The starting design is a 69-residue minibinder with three helices, and the modelling finds no convincing way to seat it on its target, an anti-sigma factor antagonist from a Rhodocyclaceae bacterium.

Target: MNVSTSTRDTVATIRLQGRFDFSVHREFREAVKSAVSASAVREIEIDLSAVSYMDSSALGMLLLSRENAATERKTVVLVRPAENVRQVLEVANFHKLFTIR

Starting binder: MSAEEIREMAREIAEEALRNPRAFRRLLERFREAAEEYGDEDEVAYLLYSFQRLAGYLERAEEEEEEEQ

In silico complex, binder last:
Amino acid sequence: MNVSTSTRDTVATIRLQGRFDFSVHREFREAVKSAVSASAVREIEIDLSAVSYMDSSALGMLLLSRENAATERKTVVLVRPAENVRQVLEVANFHKLFTIR
Amino acid sequence: MSAEEIREMAREIAEEALRNPRAFRRLLERFREAAEEYGDEDEVAYLLYSFQRLAGYLERAEEEEEEEQ
């Protein structure tokens, strides 16, 4: 499981690779903190294209990231979830909370 | 309780969250009690906090559906 971050203009992208479950919590939490703290960043993209598995612990972490970003008036967008991940997001009605593209 | 046992408990909670919100709440309360007994681990506290936020979200979504009926 890898977490990497890149920033272009006002968008920070946090790329997750592998299993998005609690085992990645430290790396994910730190990546979010960095993106939220970056004064130029307005939007945080969480790239799920390389995520092979996601459970509800990841859903909780996504909710926390959204709340943390909101304290700095930043938005969180979920990008390119594969079908299995998309199904988890839709069952939880996360399309009502996040822009998913 | 070991880190592996805590992860297994978290997996069970994760599976119940979407299927049965009432069972999810019960399991989360047991997880909270276990976390208090286990001690001051950041991993456990973060897990608990994450699940609590999810539980609150799912409850509000359920309430909105009932009001629309």

All the structures and binding changes here come from computation, not from measurement. Every swap is in the binder, and each mutant is built on and compared with the current lead, the best design up to that point.

The first mutant carries D42E and S50L, and its predicted affinity is higher than the starting design's. A defined pose appears, with helix 3 against the target. L50 settles among the target's F22, S57, G60, M61 and L64, while E42 forms a salt bridge with the target's R29. Leucine plausibly suits that greasy patch better than a small, polar serine, though the swaps aren't tested separately. This becomes the current lead.

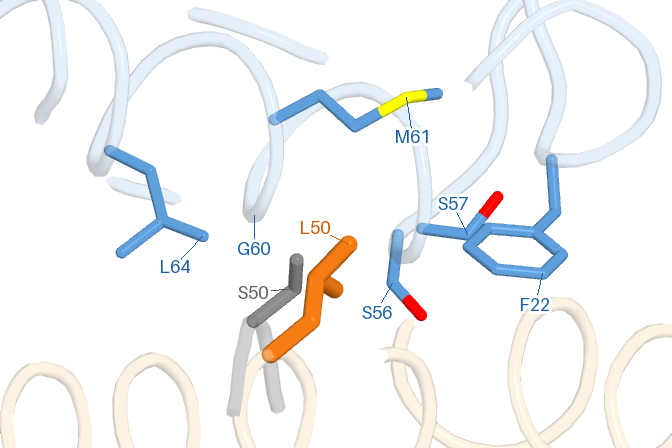
S50L beside the target's F22, S57, G60, M61 and L64, with the old side chain gray, the new one orange and target residues blue. Only one of the repeated predictions is pictured each time, with dashes for its possible hydrogen bonds; a bond that most other predictions lack is treated as absent in the text.

My guess from the prediction is that A10G, L18A and L47I together weaken binding sharply. The mutant has no reliable pose. In the lead, L47 on helix 3 rests against the target's F22, loop residue L18 grazes the target's S56, L59 and V88, and A10 makes no lasting contact. Any of the swaps, or their combination, could be responsible, and none is kept.

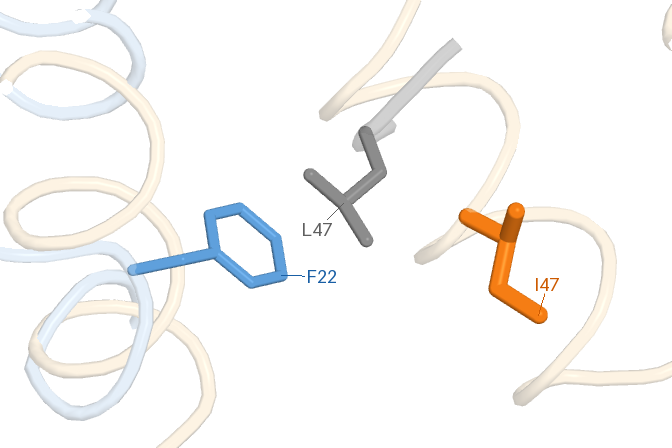
L47I near the target's F22, with the mutant laid onto the earlier design's pose.

Introducing A3L, E42D, R53K and Y57H increases predicted affinity. On helix 3, D42 keeps the salt bridge to the target's R29, and K53 keeps arginine's contacts with the target's L64 and E67. H57, like the tyrosine, lies against the target's L63, F94 and L97 and hydrogen-bonds to its A92 backbone, but loses the bond to its N93. L3 stays off the interface.

The gains are elsewhere: binder L18 meets target V91, binder Y46 meets target M61, and binder Y49 hydrogen-bonds to target E67. Perhaps the smaller side chains let the helix settle better. All four swaps go forward.

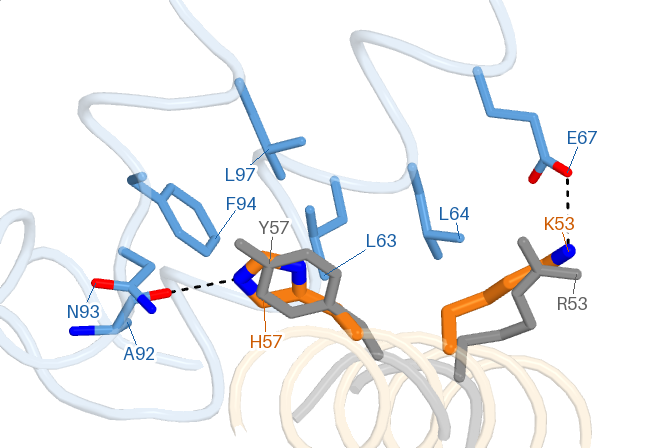
Y57H and R53K with the target's L63, L64, E67, A92, N93, F94 and L97.

Here's what L18F with Y46P does in the model: it lowers affinity a great deal. No dependable pose remains. L18 had been touching the target's L59 and V91, and Y46 had been spread across the target's F22, H25, R29, M61 and L64. I suspect the proline, which removes that ring and tends to kink a helix, but F18 can't be cleared. The lead stands.

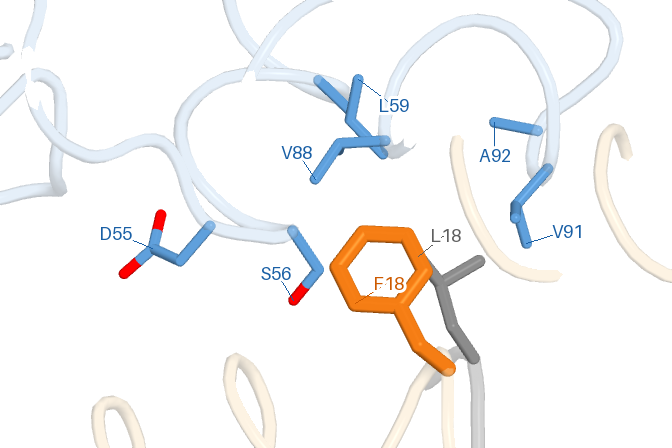
L18F near the target's S56, L59, V88 and V91.

Applied together, L54I, A61S and E68T are predicted to be detrimental to binding. On helix 3, position 54 trades the target's S56 and L63 for its L59 and F94. S61 touches the target's N93 as alanine did, and T68 gives up a faint contact with the target's K96. Binder D42, Y46 and Y49 also lose their links to target R29, M61 and E67, respectively. Isoleucine branches close to the backbone and may shift how the helix sits. The mutant is dropped.

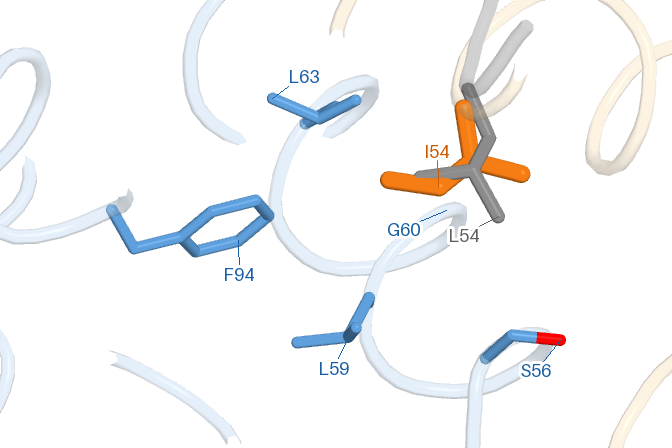
L54I among the target's S56, L59, G60, L63 and F94.

If we introduce A17P and A61E, we can expect tighter binding. Alanine at 61 only leaned on the target's N93, whereas glutamate also hydrogen-bonds to it and forms a salt bridge with the target's K96. P17, in the loop, loses a marginal contact with the target's S56, but binder A14 gains a backbone hydrogen bond to that serine.

Binder F51 also reaches target S56, and binder R19 meets target V91, while binder L18 and D42 lose their contacts. The new charge pair is an attractive explanation, though a stiffer loop could matter too. This is the new lead.

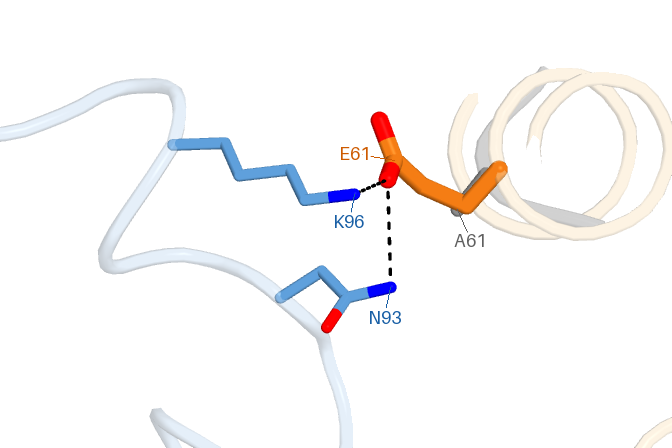
A61E with the target's N93 and K96.

With A14Y, R19M and F51Y, modelled affinity is far below the lead's. A14 on helix 1 had nestled against the target's D55 and bonded through its backbone to the target's S56. Tyrosine still touches that serine but loses those bonds. M19 lets go of the target's V91, and Y51 leaves the target's S56 and S57. There may be too little room here for the added bulk, and the swaps are discarded.

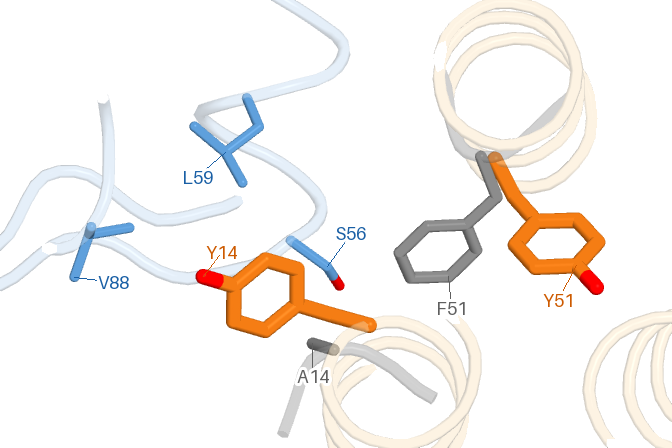
A14Y and F51Y near the target's S56, L59 and V88, with the old binder laid onto the new pose.

Going by the model, R7F leaves binding about unchanged. Neither arginine nor phenylalanine at this helix 1 position holds a contact with the target, which probably explains the indifference. The lead keeps R7.

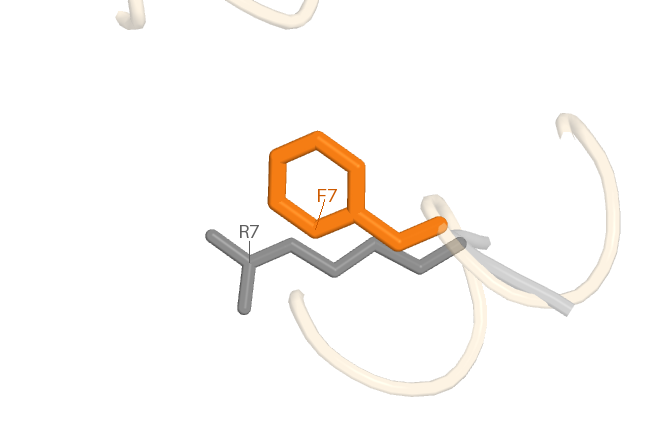
R7F, with no target residue close enough to be drawn.

Introducing E64V and E65Y greatly decreases predicted affinity. These glutamates, late in helix 3, only skim the target's K96 and N93, and their replacements make no stable contact. Binder L18 gains target L59, while binder E43 loses target H25. Losing negative charge near a lysine may hurt, but these contacts hardly account for so large a drop. Both glutamates stay.

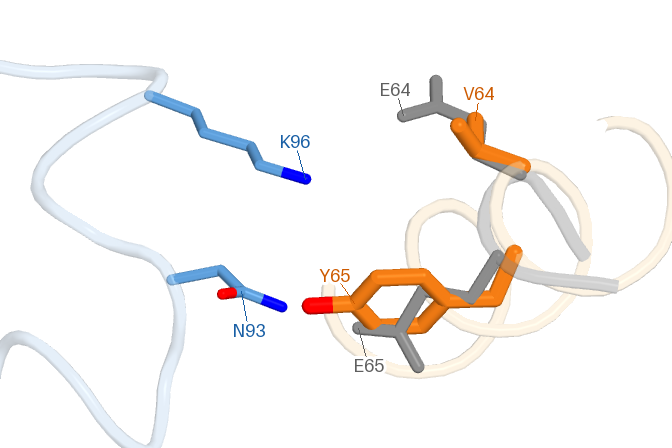
E65Y and E64V near the target's N93 and K96.

Here's what the model says F24M does: it lowers affinity steeply. Both side chains on helix 2 just brush the target's S56, yet binder R19, E43 and L54 lose target V91, H25 and F94, respectively, as binder L18 gains target L59. Since this is a lone swap, I infer that F24 supports the binder's own fold and so positions the residues that meet the target. It stays in the lead.

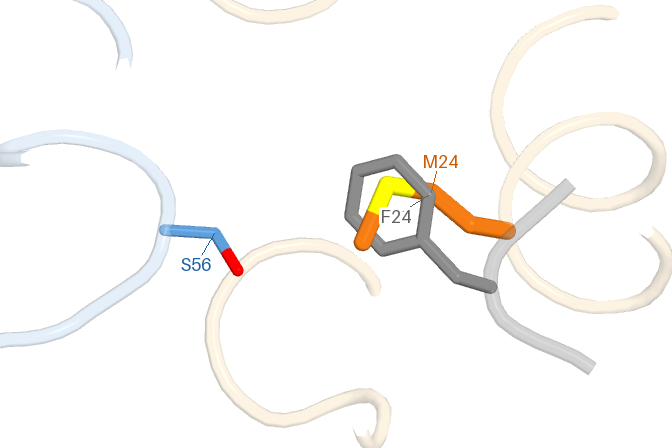
F24M beside the target's S56.

The combination of D42E, L47I and E67A is predicted to be beneficial. The longer E42 just reaches the target's R29, where D42 had no lasting contact. I47 lies against the target's F22 as leucine did, and binder position 67 stays off the interface. Binder L50 also picks up target L64. These small changes don't single out a cause, but they show that L47I, part of an earlier losing set, is tolerated here. All three are carried forward.

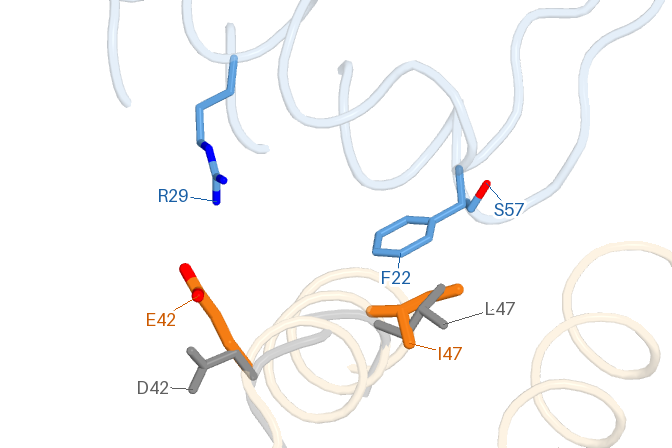
L47I and D42E with the target's F22, R29 and S57.

If we introduce E43V, Y46F, K53E and E61K, the forecast is much looser binding. The model can no longer place the binder with confidence. Binder E43, K53 and E61 had formed salt bridges with target R26, E67 and K96, respectively. Valine removes the first, and the reversals would put like charges together at the others, which probably hurts. The effect of losing Y46's hydroxyl can't be separated out. The lead is unchanged.

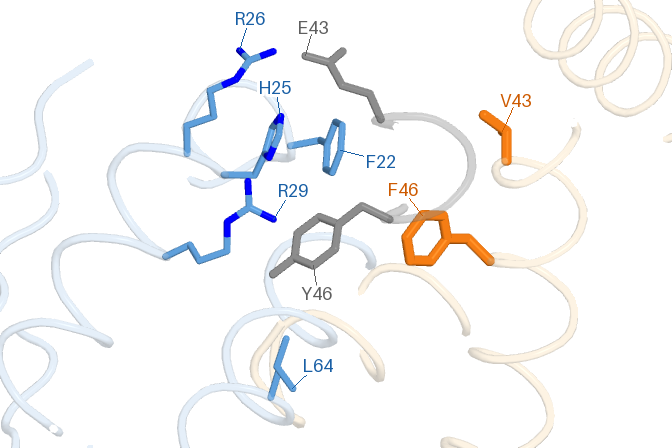
Y46F and E43V near the target's F22, H25, R26, R29 and L64, with the mutant laid onto the earlier design's pose.

With A10G and E43D, computed affinity is higher than the current lead's. Position 10 on helix 1 stays out of contact. The shorter D43 keeps the target's F22 but gives up its H25 and the salt bridge to its R26. Binder L18 gains target S56, while binder L50 and F51 lose target L64 and S56, respectively. The contacts don't explain the improvement, but this mutant takes over as lead.

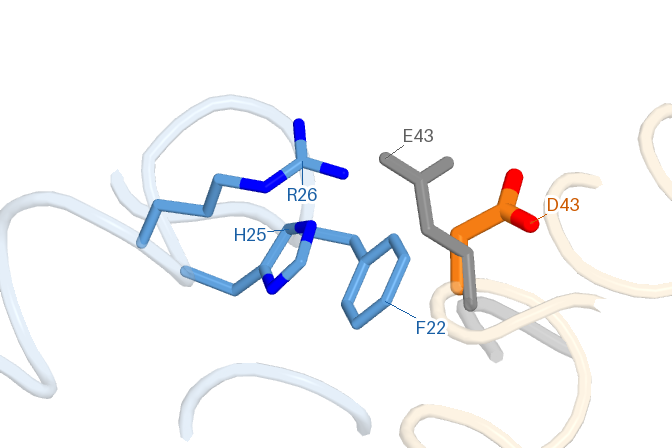
E43D with the target's F22, H25 and R26.

I expect from the modelling that E15L, Y46V, L54I and L58D weaken binding severely. A trustworthy pose is gone. E15 had lightly touched the target's R19 and Y53, and the other swaps all hit the contact face of helix 3. Valine is unlikely to cover the target's F22, H25, R29 and L64 as Y46 did. I54 reshapes a side chain lying on the target's S56, L59 and L63, and D58 puts a charge where leucine met the target's A92. None is kept.

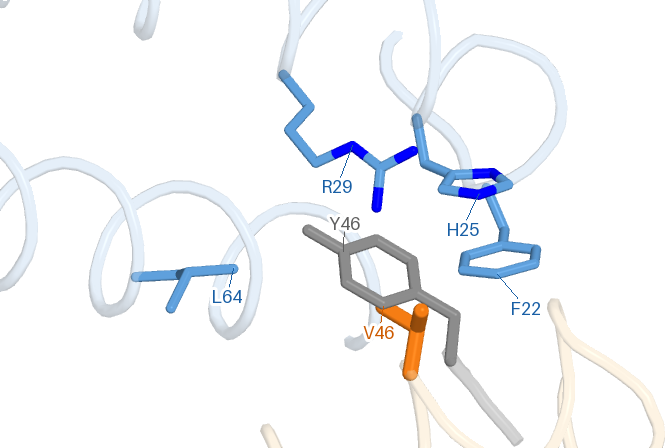
Y46V near the target's F22, H25, R29 and L64.

Introducing A14P, D43E, I47V and K53P cuts predicted affinity heavily. P14, with no backbone NH to donate, loses the backbone-to-backbone bond with the target's S56, along with the contact to its D55. E43 and V47 both come away from the target's F22. P53 still touches the target's E67 but cannot form a salt bridge. Some contacts appear elsewhere, yet prolines in two helices are a likely source of strain. The lead holds.

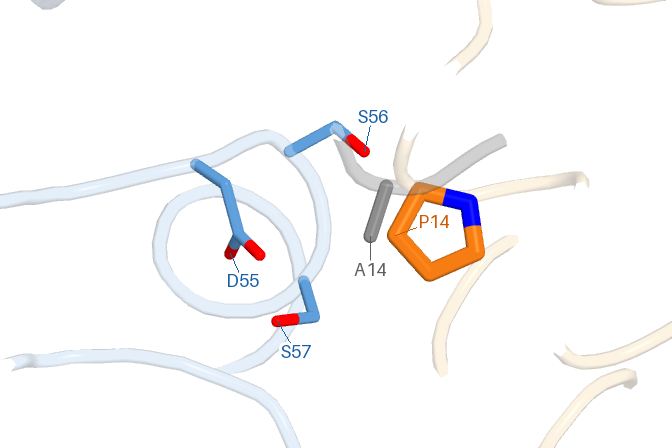
A14P with the target's D55, S56 and S57.

Here's the predicted effect of E15R, F24Y, L50F and L58F: much lower affinity. F50 reaches further than leucine, adding the target's H25, S57 and L64, but binder E42 loses its salt bridge to target R29 and binder I47 loses target S57. R15 drifts from the target's R19, possibly repelled, while Y24 and F58 keep their predecessors' contacts. The larger rings may crowd the interface or the fold, so touching more residues need not mean fitting better. This set is dropped.

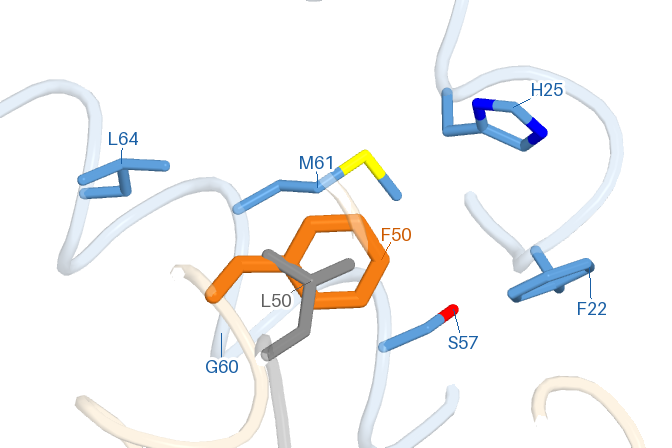
L50F among the target's F22, H25, S57, G60, M61 and L64.

Applied to this lead, D43I, L50M and L58E are predicted to be highly detrimental. The binder is left without a credible pose. D43 had rested on the target's F22, L50 on its F22, G60 and M61, and L58 on its A92. A floppier side chain at 50 and an acid against a nonpolar spot at 58 are both reasonable suspects. The swaps go no further.

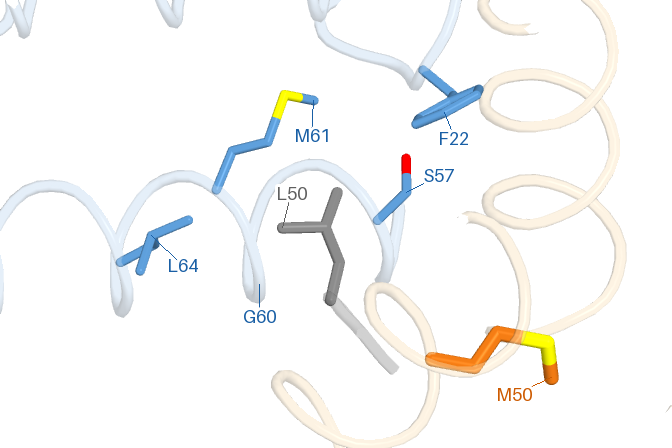
L50M near the target's F22, S57, G60, M61 and L64, with the mutant laid onto the earlier design's pose.

If we introduce R7F and R22E, the model shows far looser binding. F7 now grazes the target's F22, and binder position 22, on helix 2, makes no contact either way. Binder A14 loses target D55, and binder E42 loses its salt bridges to target R26 and R29, although binder D43 picks up target R26. R7F alone was about neutral in an earlier lead, so R22E or the pairing is the likelier cause, perhaps through the binder's own fold. Neither is kept.

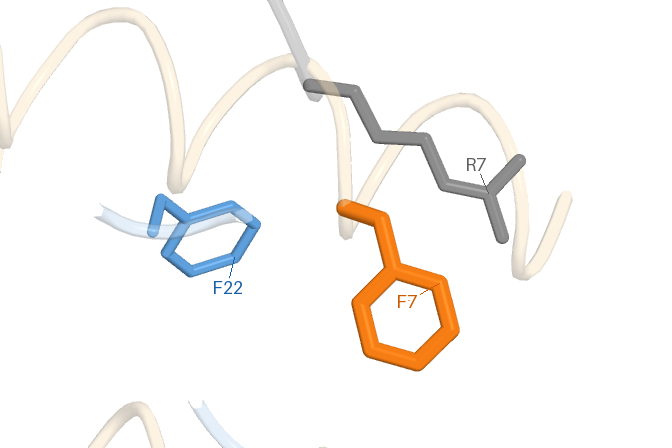
R7F near the target's F22.

With Q52E, predicted affinity is higher than the lead's. Position 52 on helix 3 has no steady contact before or after, so the effect seems indirect. Binder E15 gains a salt bridge with target R19, while binder L18 loses target S56 and binder E61 loses its hydrogen bond to target N93. The added charge may subtly adjust how the helices sit. The swap is kept.

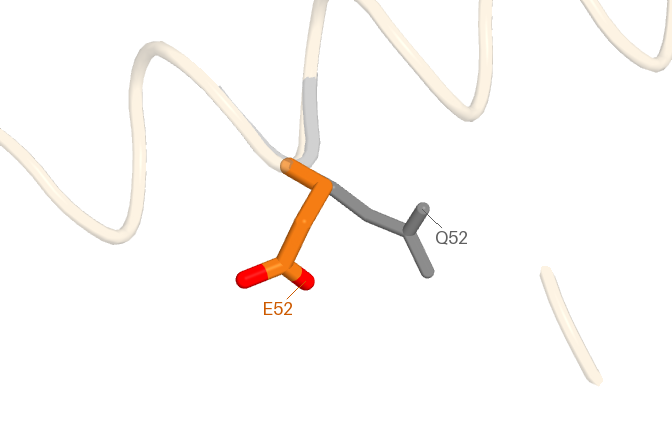
Q52E, with no target residue close enough to be drawn.

That mutant is the best design overall, with a confidently modelled interface and far better predicted binding than the start.

Final binder: MSLEEIREMGREIAEEPLRNPRAFRRLLERFREAAEEYGDEEDVAYILYLFEKLAGHLEREEEEEEAEQ

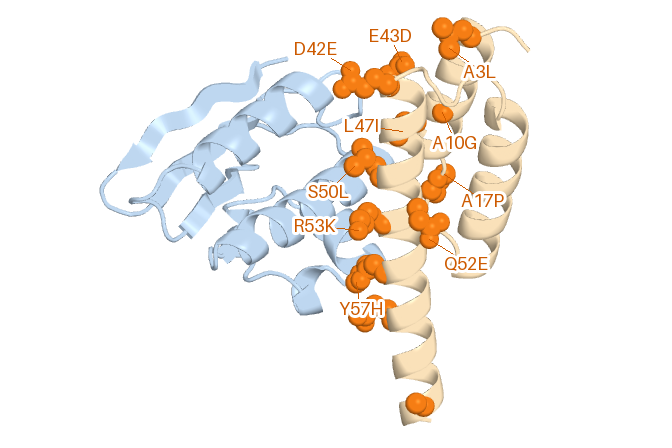
The final complex, with the target pale blue, the binder pale orange and side chains that differ from the start as orange spheres.

The predictions favor a helix with a largely hydrophobic face and matched charges along its edges. Binder Y46, I47 and L50 gather around the target's F22, with leucine at 50 also covering the target's G60 and M61. Binder L54 lies on the target's L59 and L63, and L58 on its A92. Binder H57 supplies a ring against the target's L63, F94 and L97, plus a hydrogen bond to its A92 backbone.

Around that face, the model favors acids at binder 42 for target R26 and R29, at 61 for target K96 and at 15 for target R19, and a base at 53 for target E67. On helix 1, a small A14 lets the backbone bond to the target's S56. Binder F24 and E52 are favored too, despite little or no direct contact.

The things to avoid, mostly inferred from combined swaps, are proline at binder 14, 46 or 53, bulk at 14, a small residue at 46, and reversed charges at the salt bridges. Mutants that replace the leucines at 50, 54 or 58, or both glutamates at 64 and 65, also fare worse in the predictions.